# Single changes to a minibinder against a Georgenia TetR family regulator

A methionine on one of the target's helices lies amid this binding site, within reach of several binder helices at once. The target is a TetR family transcriptional regulator from Georgenia, and the binder is a 66-residue helical miniprotein. All structures and binding outcomes here are computed, with no affinity measurements behind them.

Target sequence: MTQTLPADDRPELGLRELKKQMTRTAIADSALRLAVEHGLDNVTIHRIAGLAFVSPRTFSNYFSCKEEAVVAAGTHELVAVVAAVADRPTAEGPWEALRAALSEFTGSRSAEQLHSMVQKLELEQQYPSLRPYESWFWSHLEDELRTVVAERTGSDADTQLYPWLVAASAVAGIRSAIRLWAASGDGAAGLAARVEDALDQLSSGLRAPTP

Starting binder: SEPPAVSALRDRLEFAVRTSDPNGPVADVARKLLAGLDSGRASLDMDAFDAMSDEELQAFADRVSQ

Computed backbone of the complex, before any changes:
């Protein structure tokens, strides 16, 4: 499912979308908490809905299963990075725009949000049933970023390699940085440093590091 | 600490304030709902919340923010 916001002239999201995002976030974060506290196998849709203060029917309006809800926790922040790239001045190249947007993302994380990111990554490693939903999310983000890069650079999102390569490599870099950071035990500065390093290496053409 | 659904709602509303037009209706409603959560005037009923029209949501936000 594709979420599209045009770069320059699209009106910002309205109150209807705010309501949907609030409900979706409440359900997803409740799913994550229950999975962390009890293990994914012990989580039911009724327990998630109860904790989120919704009916099970409302759960079904937003998610097909508990696994999808768990993976969705916290993802709105990364979706917002792509929207922020679209909003950057058009004179900035894609890596410059990505750096600015990701700096806001890494700089705005609370300690609690960082802890939840680590917990979610640990669950995804432990429970293979989460992996298809995690992969779908990153593929969706990549597709959105490809469109934004193509629009910003005047290239064709479907037929030209450049927006495909920028989007795919940026997603791989962000995922790698988050995974290394989560394993490190570092805090917010460590996340920021690893994201910056990933962008430096990508924008420099992935040259082999000097020993 | 507060229930996870309330924490998630607070985080999402704070995000909306940061990322929306500061003079627009989304930021206005988000600030008012945050004030309602802080004061205890906003009760959590996400099904009712999800069902509100834009006008009902604005009126609710106005009411809970005083």
């Amino acid at each position: 499912m594709t979420q599209t916001l045009p770069a320059d002239d699209r009106p910002e999201l309205g109150l209807r979308e705010l309501k949907k995002q609030m409900t979706r976030t409440a359900i997803a974060d409740s799913a994550l908490r229950l999975a962390v506290e009890h293990g994914l196998d012990n989580v039911t849709i009724h327990r998630i809905a109860g904790l989120a203060f919704v009916s099970p029917r409302t759960f079904s309006n937003y998610f097909s299963c508990k696994e999808e809800a768990v993976v969705a926790a916290g993802t709105h922040e990364l979706v917002a990075v792509v929207a922020a790239v679209a909003d950057r001045p058009t004179a900035e190249g894609p890596w410059e725009a990505l750096r600015a947007a990701l700096s806001e993302f890494t700089g705005s994380r609370s300690a609690e949000q960082l802890h939840s990111m680590v917990q979610k990554l640990e669950l995804e490693q432990q429970y293979p049933s989460l992996r298809p939903y995690e992969s779908w999310f990153w593929s969706h983000l990549e597709d959105e970023l490809r469109t934004v890069v193509a629009e910003r650079t005047g290239s064709d999102a479907d037929t030209q390699l450049y927006p495909w390569l920028v989007a795919a490599s940026a997603v791989a870099g962000i995922r790698s940085a988050i995974r290394l950071w989560a394993a490190s035990g570092d805090g917010a500065a460590g996340l920021a440093a690893r994201v910056e390093d990933a962008l430096d290496q990508l924008s420099s053409g992935l040259r082999a590091p000097t020993p | 600490s507060e229930p996870p659904a309330v924490s998630a709602l607070r985080d999402r509303l704070e995000f909306a304030v940061r990322t929306s037009d500061p003079n627009g209706p989304v930021a206005d409603v988000a600030r008012k709902l945050l004030a309602g959560l802080d004061s205890g005037r906003a009760s959590l009923d996400m099904d009712a919340f999800d069902a509100m029209s834009d006008e009902e949501l604005q009126a609710f936000a106005d009411r809970v923010s005083q």

Each trial makes one change to the incumbent, the best design so far, and is judged against it.

## Trial 1: Leu44→Asp

Applied to the starting binder, Leu44→Asp is predicted to be highly detrimental to binding. Leu44 sits in a binder loop and rests against target Phe53. Aspartate still reaches that ring, so the contacts alone do not explain the loss. A carboxylate beside a nonpolar ring may give up water and gain nothing in return. Leu44 stays.

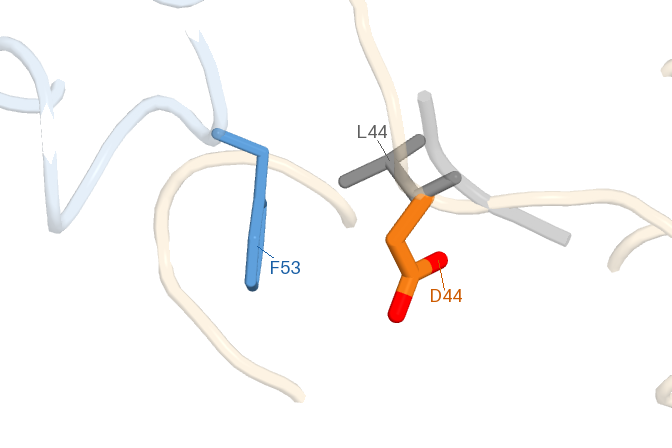
Leu44→Asp beside target Phe53, with the old side chain in gray, the new one in orange and target residues in blue. In every panel, a dashed line is a polar contact in that particular model; a bond that most other predictions lack is treated as absent in the text.

## Trial 2: Phe49→Leu

Grafting Phe49→Leu onto the incumbent improves its predicted grip on the target. Phe49, in binder helix 3, leans on target Met22, whereas leucine only grazes Met22 and Lys19. With less contact, the gain has no obvious source at the interface, though the smaller nonpolar side chain may let the neighboring parts settle better. The Leu49 design becomes the incumbent.

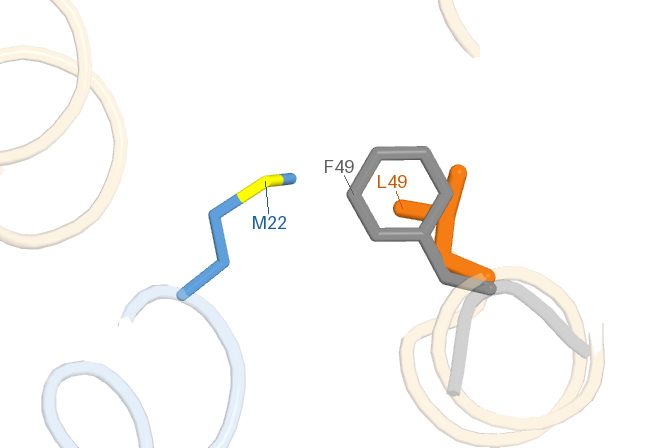
Phe49→Leu near target Met22.

## Trial 3: Asp47→Ser

The predicted effect of Asp47→Ser on binding is strongly detrimental. Asp47, in binder helix 3, lies against target Val54 and Ser55 and hydrogen-bonds to Thr58 and the Ser55 backbone. Serine loses all of this, keeping the backbone-to-backbone bond with target Phe53 and adding another bond to that residue's backbone. Binder Ala5, Leu44 and Met46 also lose their packing against Phe53, although binder Leu9 picks up target Ala26. Serine seems too short to replace the carboxylate's bonds, and Asp47 is retained.

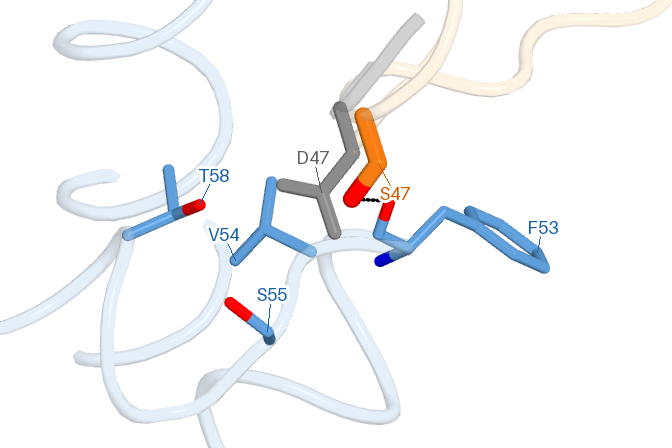
Asp47→Ser with target Phe53, Val54, Ser55 and Thr58.

## Trial 4: Leu49→Asp

Leu49→Asp is expected to weaken the complex severely. Leucine makes only glancing contact with target Lys19 and Met22, yet with aspartate the binder can no longer be placed reliably on the target. Since both phenylalanine and leucine support a bound pose, this position probably needs nonpolar character, perhaps for the binder's own packing. Leu49 stays.

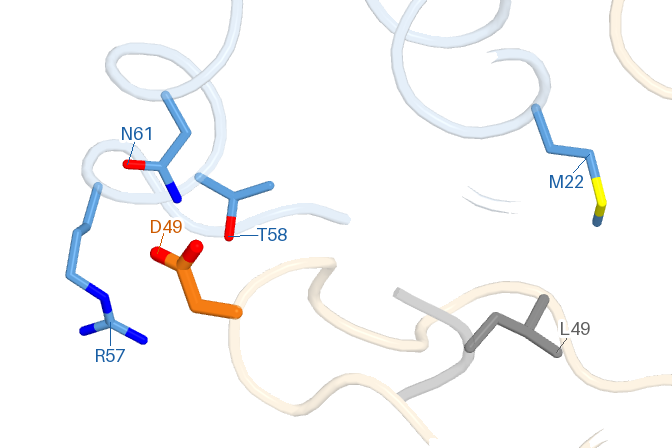
Leu49→Asp laid onto the earlier design's pose, with target Met22, Arg57, Thr58 and Asn61.

## Trial 5: Leu44→Ala

Introduced into the incumbent, Leu44→Ala produces no net change in predicted binding. Alanine still touches target Phe53. Binder Arg12 and Leu49 gain packing against target Met22, while binder Asp11 comes near the similarly charged target Asp29. Read with trial 1, this suggests that position 44 can spare bulk but tolerates a negative charge poorly. The incumbent keeps Leu44.

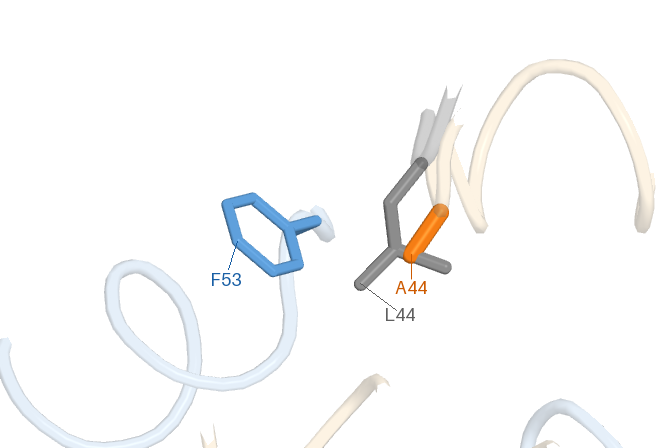
Leu44→Ala beside target Phe53.

## Trial 6: Ala8→Glu

In this model, Ala8→Glu appears to leave the binder far worse at binding the target. Ala8, in binder helix 1, fits against target Thr25 and Asp29, and the glutamate variant yields no trustworthy bound arrangement. A long acidic side chain would plausibly both crowd this spot and repel Asp29, but the trial cannot separate size from charge. Ala8 is retained.

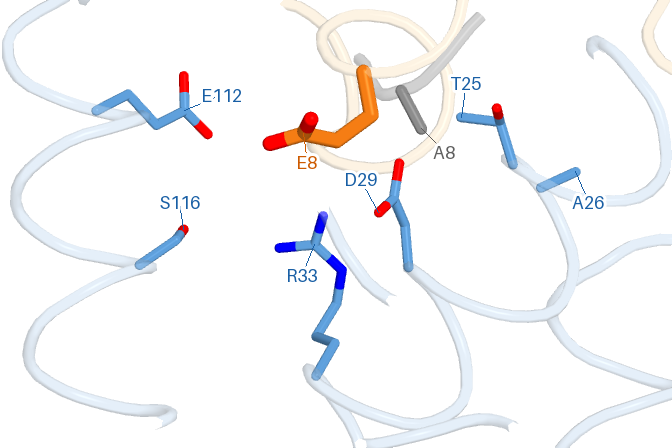
Ala8→Glu with target Thr25, Ala26, Asp29 and Arg33.

## Trial 7: Ala5→Glu

Applied to the incumbent, Ala5→Glu is predicted to be detrimental to binding. Ala5, a turn earlier in helix 1, nestles against target Ala52 and Phe53. Glutamate keeps only Phe53, and binder Leu44 and Met46 lose their packing on that ring. A new salt bridge between binder Asp54 and target Lys19 does not compensate. The larger, charged side chain likely disturbs the nonpolar cluster around Phe53, and Ala5 stays.

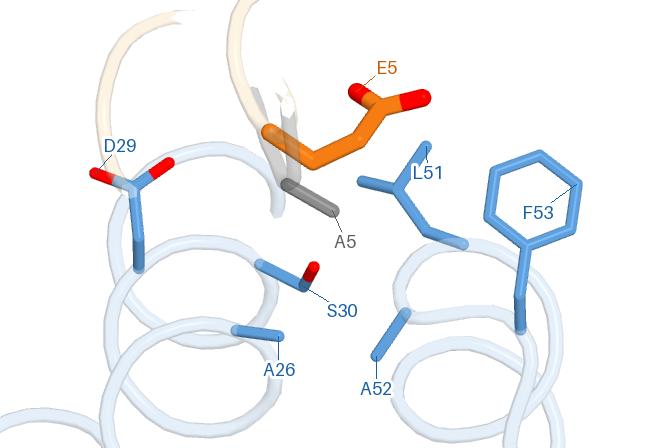
Ala5→Glu with target Asp29, Leu51, Ala52 and Phe53.

## Trial 8: Arg12→Phe

Grafting Arg12→Phe onto the incumbent tightens its modelled grip on the target. Arg12, in binder helix 1, lies against target Gln21, Thr25 and His76 without forming a salt bridge. Phenylalanine keeps those neighbors and adds target Leu18 and Met22, suggesting that a hydrophobic ring suits this pocket better than a flexible cation. The gain comes even though binder Asp21 now approaches another acid, target Glu12. The design with Phe12 and Leu49 becomes the incumbent.

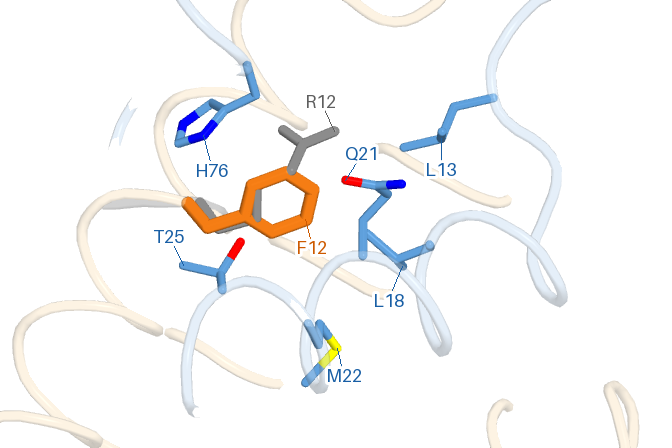
Arg12→Phe among target Leu18, Gln21, Met22, Thr25 and His76.

## Trial 9: Leu33→Met

The computed effect of Leu33→Met on binding is neutral. Leu33, in binder helix 2, touches target Met22, and methionine does the same, while binder Met46 loses contact with target Ala26. The two side chains are similar in size and both nonpolar, which may make them interchangeable here. Leu33 remains.

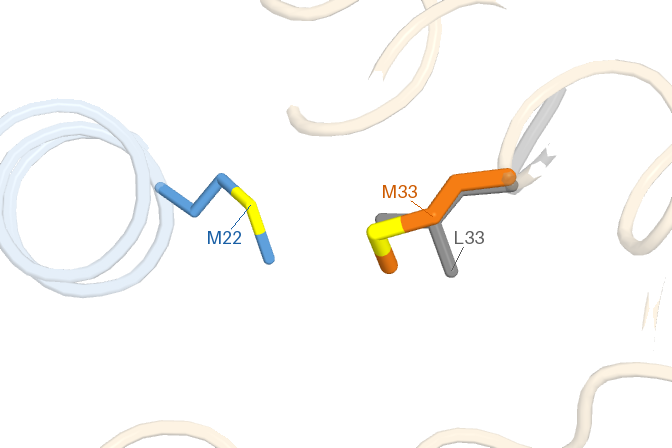
Leu33→Met against target Met22.

## Trial 10: Ala16→Leu

Ala16→Leu is expected to weaken the complex. Ala16, in binder helix 1, only brushes target Leu18. Leucine makes fuller contact there, but binder Phe12 loses its own contact with Leu18, and binder Asp47 no longer packs against target Ser55. The extra bulk seems to compete with the neighboring ring for the same surface. Ala16 is retained.

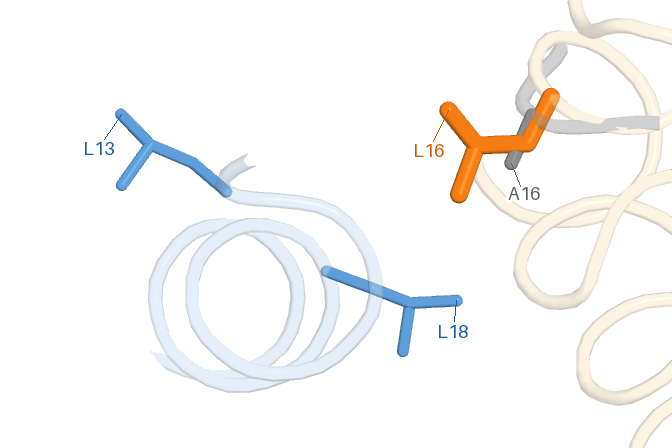
Ala16→Leu near target Leu13 and Leu18.

## Trial 11: Asp54→Tyr

Introduced into the incumbent, Asp54→Tyr leaves predicted binding about the same. Asp54, in binder helix 4, touches target Leu15 and hydrogen-bonds to the backbone of target Arg16. Tyrosine keeps Leu15 and trades the bond for packing against target Glu12. Elsewhere, binder Ala5, Arg18 and Pro25 gain contacts and binder Asp21 escapes its closeness to Glu12, while binder Val26 loses target Leu13. These gains and losses apparently balance, and Asp54 stays.

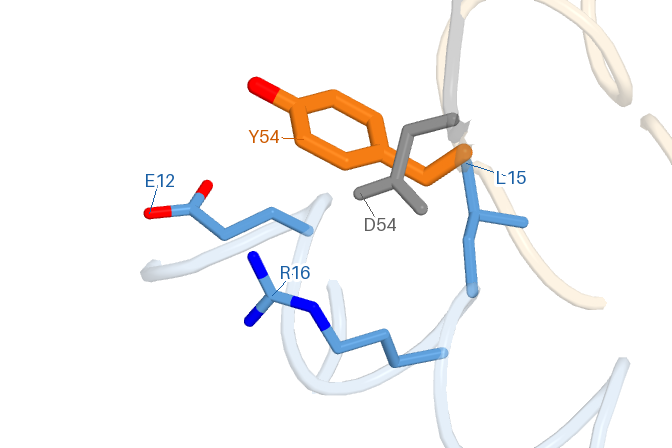
Asp54→Tyr with target Glu12, Leu15 and Arg16.

## Trial 12: Asp11→Thr

In this model, Asp11→Thr appears to leave the binder no better or worse at binding. Asp11, in binder helix 1, hardly reaches target Gln113, while threonine sits against it. Neither the added contact nor the removed charge registers, as might be expected at the rim of an interface. Asp11 remains.

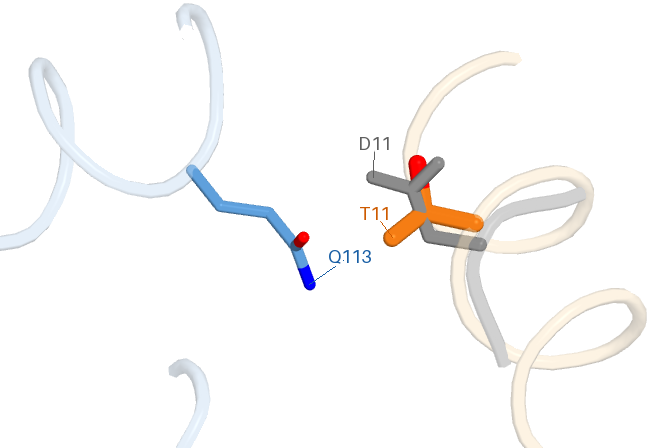
Asp11→Thr beside target Gln113.

## Trial 13: Asp47→Ala

Applied to the incumbent, Asp47→Ala is predicted to be detrimental to binding. Alanine keeps only the backbone bond to target Phe53, giving up the contacts with Val54, Ser55 and Thr58. Binder Met46 loses its backbone bond to Phe53 and its packing on Val54, and binder Asp50 loses its bond to target Tyr62. As with serine, removing the carboxylate disturbs the neighbors too, suggesting that Asp47 holds helix 3 in register. It is retained.

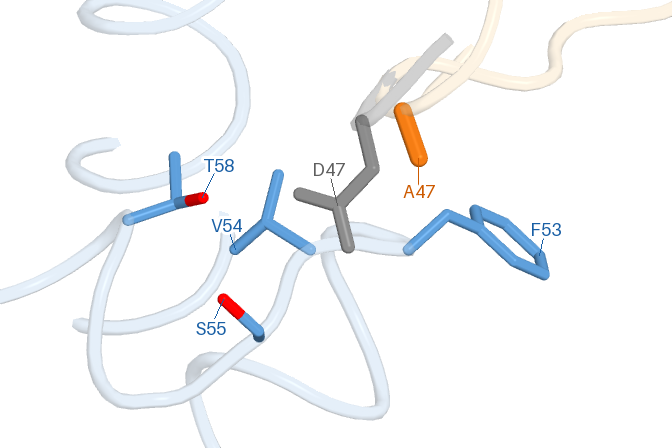
Asp47→Ala with target Phe53, Val54, Ser55 and Thr58.

## Trial 14: Asp50→Gln

Grafting Asp50→Gln onto the incumbent leaves its predicted grip essentially unchanged. Asp50, in binder helix 3, hydrogen-bonds to target Thr23 and Tyr62. Glutamine keeps the Tyr62 bond but loses Thr23. Among the other shifts, binder Leu57 gains target Lys19, while binder Met46 and Asp47 lose packing on target Ala26 and Ser55, respectively. A neutral hydrogen-bonding group seems sufficient here, but Asp50 stays.

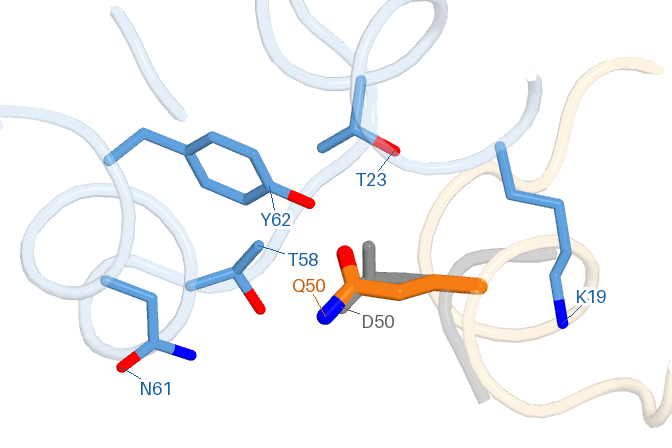
Asp50→Gln with target Lys19, Thr23 and Tyr62.

## Trial 15: Phe12→His

The modelled effect of Phe12→His on binding is detrimental. Histidine keeps target Gln21, Met22, Thr25 and His76 but loses Leu18, and new contacts by binder Pro4, Ala5 and Ala8 do not make up the difference. Both arginine and histidine are more polar than phenylalanine and both miss Leu18, which points to hydrophobic filling as the merit of Phe12. It is retained.

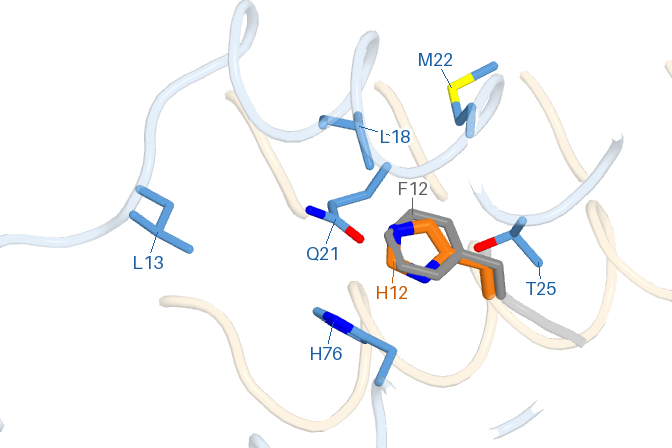
Phe12→His among target Leu18, Gln21, Met22, Thr25 and His76.

## Trial 16: Leu33→Tyr

Leu33→Tyr is expected to leave the complex about as stable as before. Tyrosine preserves the contact with target Met22, and binder Leu49 settles more closely against target Lys19 and Met22. With leucine, methionine and tyrosine all faring alike, position 33 seems to accept sizable side chains of varied shape. Leu33 remains.

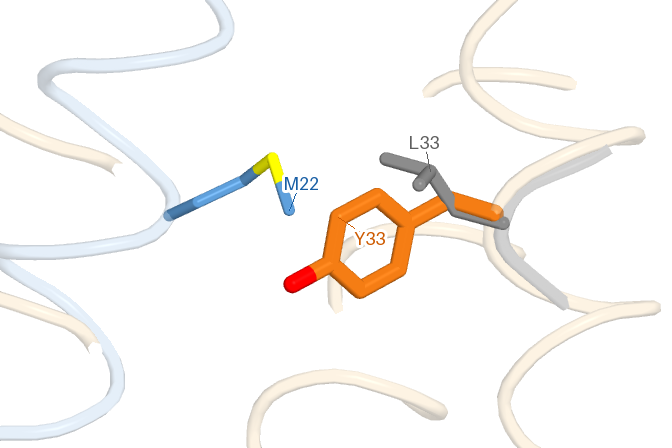
Leu33→Tyr against target Met22.

## Trial 17: Asp21→Val

Introduced into the incumbent, Asp21→Val produces no net change in computed binding. Asp21, in a binder loop, bonds through its backbone to target Glu12 while its charge sits close to that acid. Valine keeps the bond, removes the repulsion and packs against target Arg10 and Glu12. The improved contacts bring no benefit, perhaps because both loops are flexible and water screens the charges. Asp21 stays.

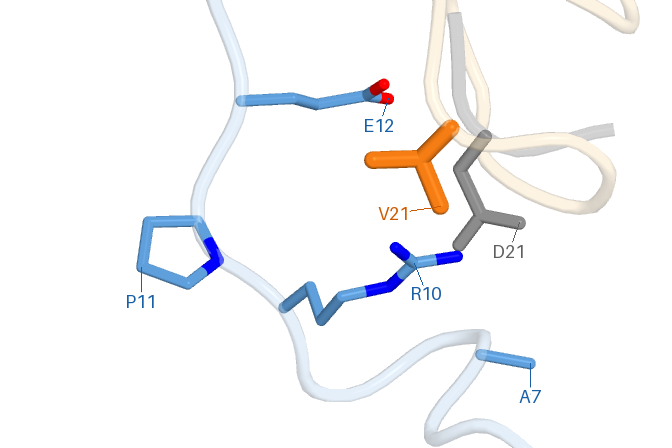
Asp21→Val with target Arg10, Pro11 and Glu12.

## The final design

The best design is the incumbent from trial 8, carrying Phe49→Leu and Arg12→Phe. It is predicted to bind far better than the starting binder, and its interface is modelled with confidence.

Final binder: SEPPAVSALRDFLEFAVRTSDPNGPVADVARKLLAGLDSGRASLDMDALDAMSDEELQAFADRVSQ

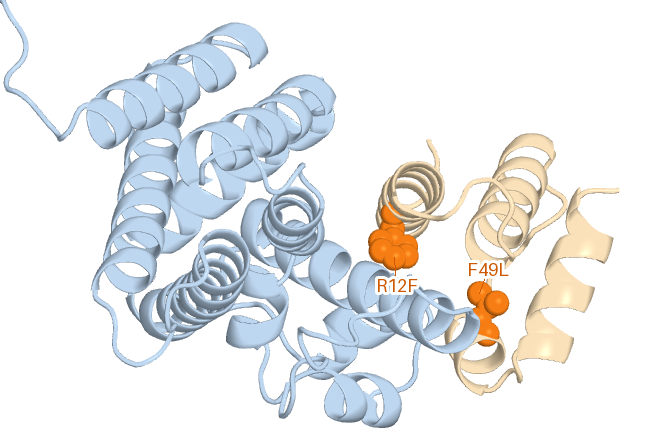
The final complex, with the target in pale blue, the binder in pale orange and the changed side chains, Phe12 and Leu49, as orange spheres.

## What this target wants from a binder

The predictions favor nonpolar cover around target Leu18 and Met22. Phenylalanine is the best side chain tried at binder position 12, with binder Leu9, Leu13, Leu33 and Met46 also meeting Met22. Leucine is preferred at binder position 49, despite its light contact with the target.

They also favor aspartate at binder position 47, bonded to the target's Ser55 backbone and Thr58, and alanine at binder positions 5, 8 and 16, where space appears limited. Binder positions 11, 21, 33, 50 and 54 tolerate the replacements tried without predicted gain, and position 44 accepts leucine or alanine.

The changes to avoid, according to the predictions, are acidic side chains at binder positions 5, 8, 44 and 49, a shortened side chain at 47, a polar one at 12, and added bulk at 16 that displaces a neighbor's contact.